Mutating an antibody Fv against a colicin immunity domain protein

The starting design was an antibody Fv whose VH loops sat against helices and a connecting loop of its target, a colicin immunity domain-containing protein from Natrialbaceae. All structures and binding effects were predicted by computation rather than measured.

Target: MTEQPVLSKYQEMIRGYLEGEISAPEFSLNYLQEFKGETMTMSDNTYDILQDLFRKADAYCEDPELREKTSDGIGEAELRKAAIDASNKLDRRLEEIE

Starting design: VH: QVQLVQSGAELKKPGSSVKVSCKASGYIFTIYVMNWVKQAPGQGLEWIGRIFPALNRTHYNQDFKDKATLTVDKSTNTAYMELSSLRSEDTAVYYCARLEYRVLADWGQGTLVTVSS VL: DIQMTQSPSTLSASVGDRVTITCKASENINNYLSWYQQKPGKAPKLLIYGASNLQTGVPSRFSGSGSGTDFTLTISSLQPDDFATYYCGQGNNLPYTFGQGTKVEVK

The predicted pose of the binder on its target:
């Protein structure tokens, strides 16, 4: 009940990225900043979902040459897969609290 | 390299339906949004709608919500558009196009649908 | 819905000419404007995205400018391959909408 606002906020941000309204660099930056500063109440399950996406957003590197020079860098296909996974998991969380 | 290969031209009678296919290759089909666009003979471009396979989400232009139905087959990397209750004004070339950050970056070759009385 | 109006509808030009096509949006679309080229019997091809960014593989004689509601596509020196119809498209809001097209034809 009390975590519905945090679920909805991140869902909207993620879907905006996936549906082409927010670029990958914009999404990774905005997501990292929003999650780092998050003060809303959330369950451990929700936190784990968002933290998993945070790790991928933090690893995202737009420049393929720079990406190749790092062991942890990921491109947009991997970022999109992580965002899709997070979106599906957040949808299931929303269904569980209804 | 991204390729979108559409099914062949269709000649249909008024009142019937048609299902146009768009087979994708060169990228991960399920994680990108597919769009459909209409171009009537000698006319410009009109967006029909889009489908996101990974989230099973669709969005339709209001003008087409009772005309077009968008589906996908993830196992064959194929998007489909079905047009119902065909009328002469549905005669057009129909394109599939892949969305890339607010733009339609990759297009299929088009499918001519002709509806003759 | 956001209406996109192109000018001119038809343009006669010769190889080597500087060609300018304008596109006006009925409301602010920021820089979410793209330009497409279409030749008869072919699909549209993306030329410019984000108002001014050249798509990979597109010749540097093509350029785009503008923001907000007024946008311009420029071909600095028209080549034989550039005779085609050009469309602007906005990606700011659903439904995505396009200009009516500008046909660039041989003078």

Residues were numbered sequentially along each chain. VH Ile31, Tyr32, Phe52 and Ala54 covered a helical patch that included target Leu18, Arg80 and Ile84. VH Arg50 and Arg57 formed salt bridges with target Glu19, while VH Tyr101 and Arg102 lay along the target loop from Gly20 to Ser23. Each round tested a mutation on the parent sequence, the best design so far, and only predicted improvements were kept.

Round 1 tried VH V33I, at a CDR-H1 valine that only grazed target Leu18 and Glu19. Against the target, the variant showed a predicted gain in affinity. The isoleucine packed against Glu19, suggesting that its extra carbon closed a small gap. V33I entered the parent sequence.

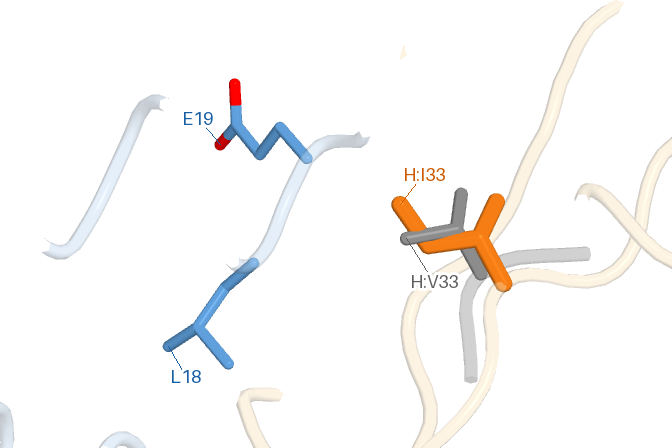
VH V33I, with the old side chain in gray, the new one in orange, and target Leu18 and Glu19 in blue. The close-ups each come from a single predicted structure, whose polar contacts are dashed; the discussion ignores those that don't recur across predictions.

In round 2, VH R57N replaced the CDR-H2 arginine paired with target Glu19. Predicted affinity went down. The shorter, neutral asparagine scarcely reached the glutamate, so the missing salt bridge was the likely cost.

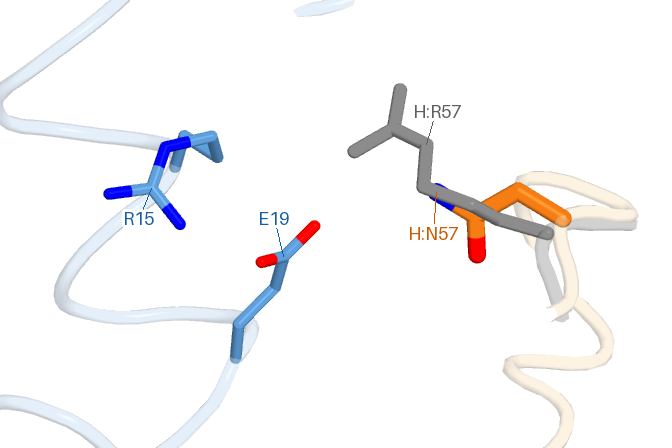
VH R57N beside target Arg15 and Glu19.

Round 3 tested VH I31V in CDR-H1. The isoleucine rested on target Ala77, Arg80, Lys81 and Ile84, and its backbone hydrogen-bonded to Arg80. With this mutation applied, binding was expected to fall. Valine kept everything except the Ala77 contact, which suggested that isoleucine's extra reach mattered.

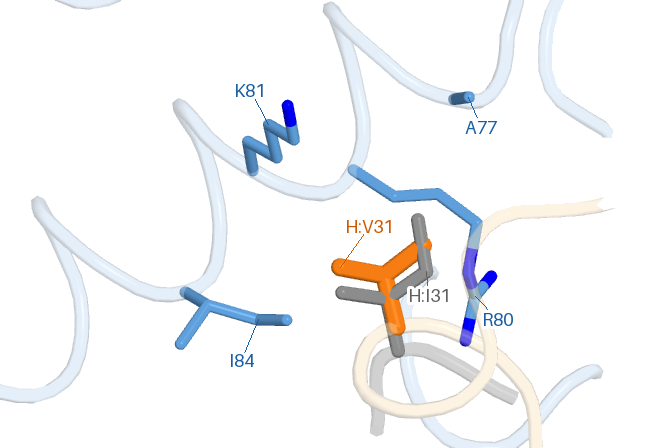
VH I31V with target Ala77, Arg80, Lys81 and Ile84.

Round 4 introduced VL G91F, at a CDR-L3 glycine with no consistent target contact. The takeaway was that predicted binding improved greatly. Phenylalanine made no lasting contact either. Elsewhere, VH Tyr101 regained packing on target Glu21 that had lapsed in round 1, VH Ile31 left target Lys81, and VH Arg50 lost its hydrogen bond to the backbone of target Glu19. These shifts did not explain the gain, though the ring may have braced the neighboring VH loops. G91F was carried forward.

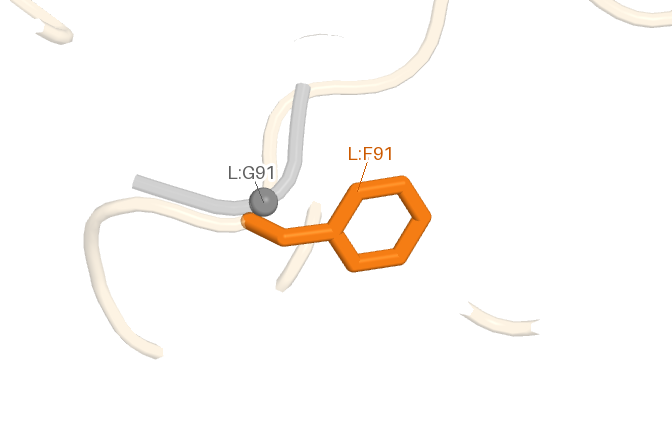
VL G91F, with no target residue near enough to be drawn.

In round 5, VH I33H exchanged the isoleucine lying against target Glu19. The modelled result was a large loss of binding. Histidine still touched Glu19, but the VH Arg50 salt bridge disappeared, as did the backbone hydrogen bond between VH Arg102 and target Gly20. VH Tyr101 traded target Glu21 for Gly20, and VH Ile28 picked up target Lys81. The polar ring probably unsettled its neighbors' bonds.

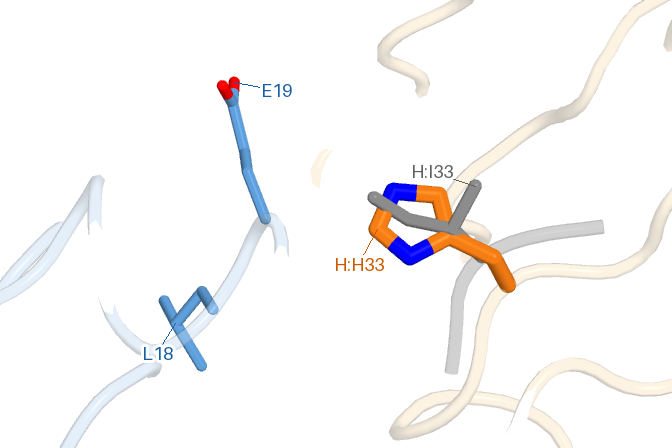
VH I33H next to target Leu18 and Glu19.

Round 6 tried VH R50Y, at the other CDR-H2 arginine bridging to target Glu19. The variant showed a computed loss in affinity. Tyrosine hydrogen-bonded to Glu19, while VH Ile31 gained packing on target Lys81 and VH Tyr101 on target Gly20. These contacts apparently could not replace a charge pair.

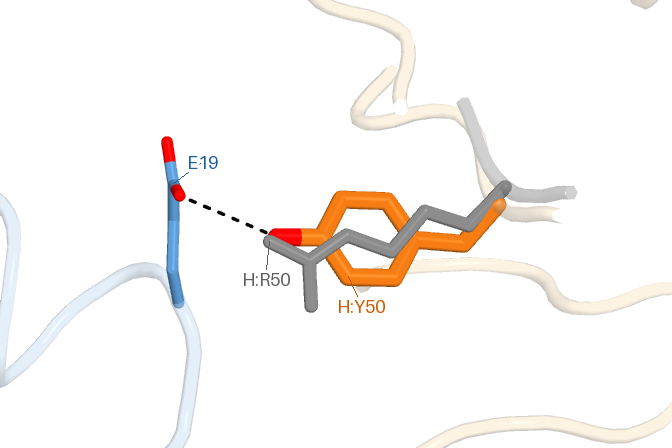
VH R50Y with target Glu19.

Round 7 tested VH R102D in CDR-H3. The arginine shared a backbone-to-backbone hydrogen bond with target Gly20, packed against Glu21 and hydrogen-bonded to that residue's backbone. Predicted affinity dropped sharply. No reliable bound arrangement emerged, but aspartate beside the target's acidic Glu19 and Glu21 would plausibly be repelled.

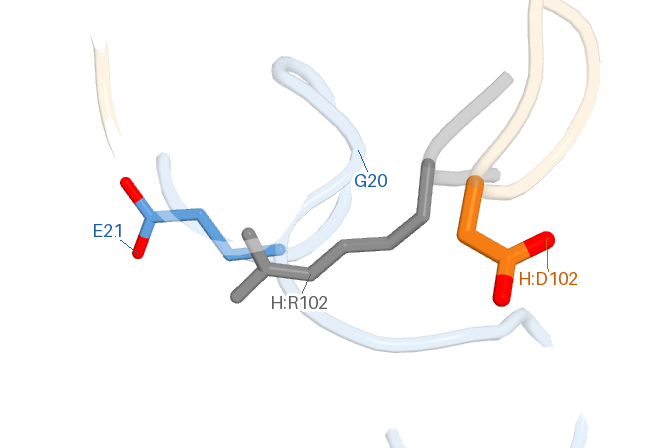
VH R102D near target Gly20 and Glu21.

In round 8, VH F52Y added a hydroxyl to the CDR-H2 ring resting on target Leu18 and Ile84. With that addition, binding was expected to fall steeply. The variant could not be placed with confidence, leaving the cause uncertain. A polar group may have fitted this hydrophobic patch poorly.

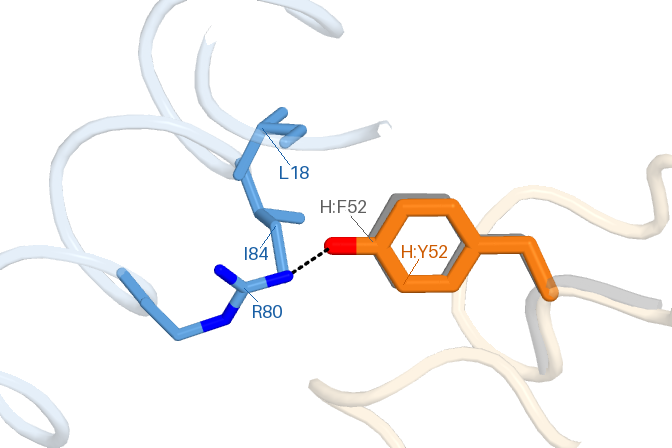
VH F52Y among target Leu18, Arg80 and Ile84.

Round 9 introduced VH I28K, where a CDR-H1 isoleucine brushed target Ala77 and Lys81. Here, predicted binding deteriorated badly. Lysine held no regular target contact. Losing so light a touch hardly accounted for the result, although repulsion from target Arg80 and Lys81 may have contributed.

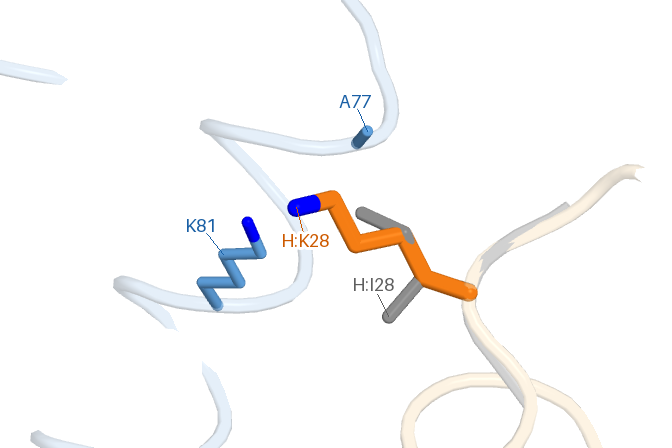
VH I28K with target Ala77 and Lys81.

Round 10 tried VH L55F, at a CDR-H2 leucine in marginal contact with target Leu18, Ile84, Ser87 and Asn88. The modelled result was an improvement in binding. Phenylalanine settled onto Leu18, Ile84 and Ser87, probably because its broad ring covered surface that leucine had only skimmed. L55F joined the parent sequence.

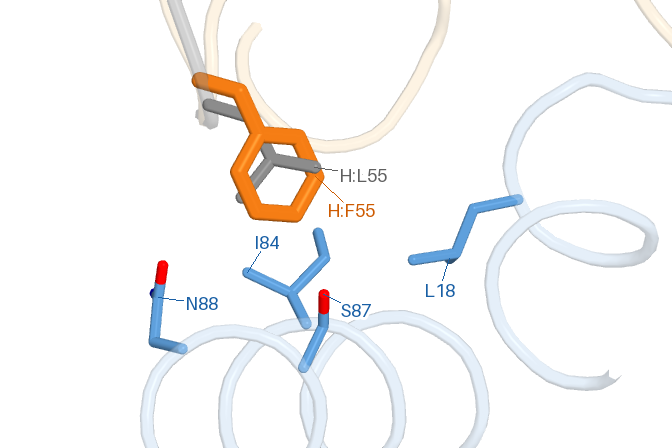
VH L55F beside target Leu18, Ile84, Ser87 and Asn88.

In round 11, VH I31D replaced the isoleucine that now packed against target Ala77, Arg80 and Ile84, with its backbone still bonded to Arg80. The variant showed a large predicted loss in affinity. Its position on the target was unresolved. Together with I31V, this suggested that the site needed nonpolar bulk despite the positive charges nearby.

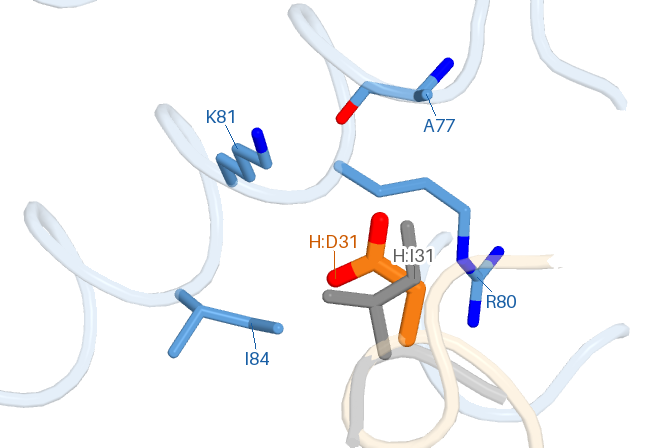
VH I31D laid onto the earlier design's pose, with target Ala77, Arg80, Lys81 and Ile84.

Round 12 tested VH R102N, returning to the arginine that held target Gly20 and Glu21. Computed affinity went far down. Asparagine made only glancing contact with both, without the hydrogen bonds. Since a neutral replacement also fared poorly, repulsion was probably not the whole story in round 7, and arginine's length and hydrogen-bond donors likely mattered too.

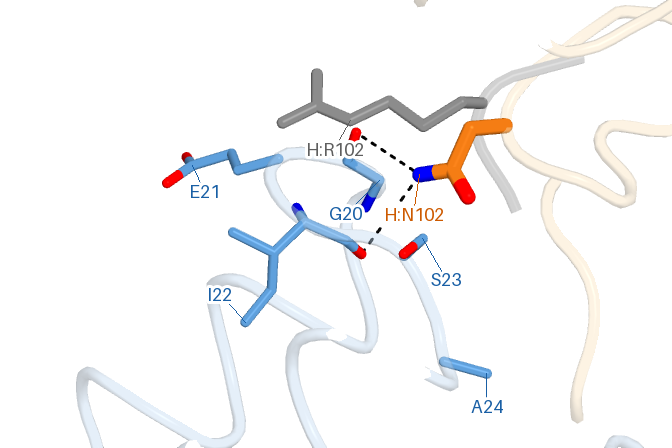
VH R102N with the old binder laid onto the new pose, alongside target Gly20 through Ala24.

Round 13 introduced VH L99K, at a CDR-H3 leucine that lightly touched target Glu19 and Gly20. With lysine in place, binding was expected to weaken greatly. The lysine hydrogen-bonded to the Glu19 backbone, so the contacts did not explain the loss. Partly burying a charge may have cost more than the bond returned.

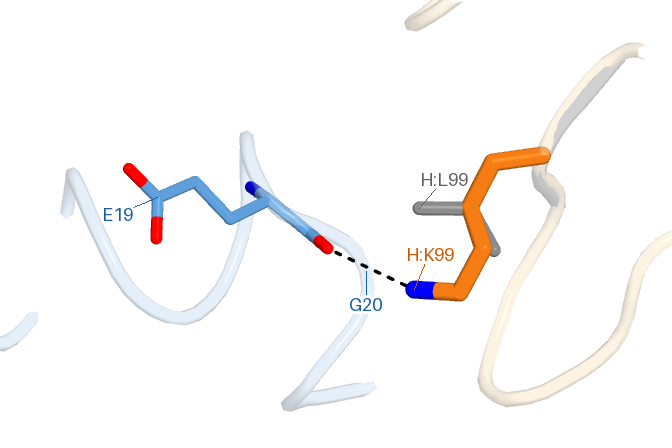
VH L99K near target Glu19 and Gly20.

In round 14, VH F55S replaced the ring covering target Leu18, Ile84 and Ser87. The takeaway was a severe deterioration in predicted binding. No dependable complex emerged, but the order of serine, leucine and phenylalanine fitted a preference for more hydrophobic surface here.

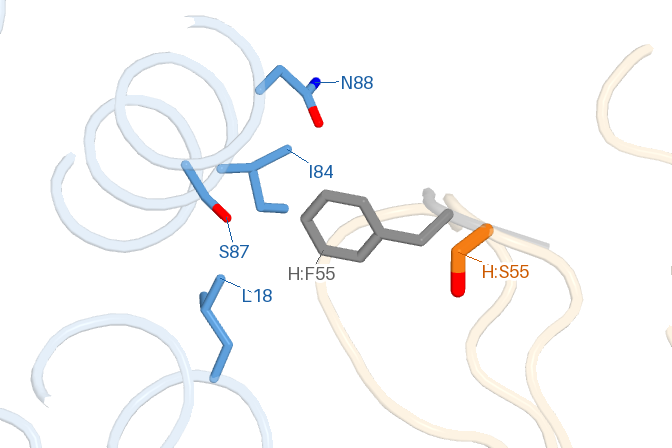
VH F55S with target Leu18, Ile84, Ser87 and Asn88.

Round 15 tried VH Y32P, at the CDR-H1 tyrosine leaning on target Arg80. The modelled result was a large loss of binding. The binder's placement was uncertain. Proline removed the aromatic ring and restricted the backbone, and either change could have been responsible.

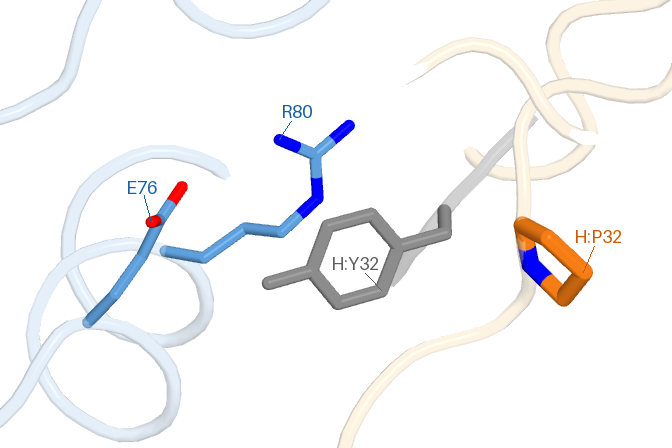
VH Y32P beside target Glu76 and Arg80.

Round 16 repeated VH F52Y, now with VH Phe55 in the parent sequence and VH Phe52 still against target Leu18 and Ile84. The variant again showed a large predicted loss in affinity. This time tyrosine packed against Leu18 and hydrogen-bonded to its backbone and to target Arg80, but lost Ile84. The new polar bonds apparently did not repay the lost hydrophobic fit.

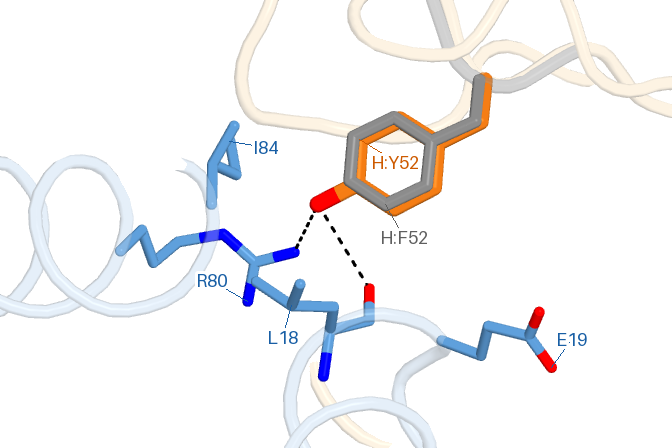
VH F52Y with target Leu18, Glu19, Arg80 and Ile84.

The best design combined VH V33I, VH L55F and VL G91F. It had a confidently modelled interface and was predicted to bind far better than the start.

Final design: VH: QVQLVQSGAELKKPGSSVKVSCKASGYIFTIYIMNWVKQAPGQGLEWIGRIFPAFNRTHYNQDFKDKATLTVDKSTNTAYMELSSLRSEDTAVYYCARLEYRVLADWGQGTLVTVSS VL: DIQMTQSPSTLSASVGDRVTITCKASENINNYLSWYQQKPGKAPKLLIYGASNLQTGVPSRFSGSGSGTDFTLTISSLQPDDFATYYCGQFNNLPYTFGQGTKVEVK

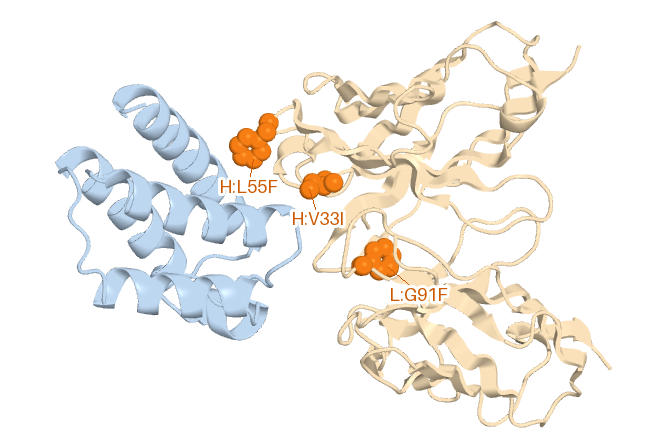
The final complex, with the target in pale blue, the binder in pale orange and the mutated side chains as orange spheres.

Overall, the predictions favored close hydrophobic coverage of the target helices around Leu18 and Ile84, with isoleucine at VH 31 and phenylalanines at VH 52 and 55, plus VH Tyr32 against target Arg80. At target Glu19 they favored salt bridges from VH Arg50 and Arg57 and aliphatic packing from VH Ile33. The adjoining target loop was best served by VH Arg102, and phenylalanine was preferred to glycine at VL 91 despite lacking direct contact. VH Ala54 and Tyr101 also lined the interface but were never varied. The predictions disfavored shortening the contacting side chains, replacing the arginines, putting lysine at VH 28 or 99, placing polar rings at VH 33 or 52, and introducing proline at VH 32. A new hydrogen bond was a poor trade for a salt bridge or a snug nonpolar contact.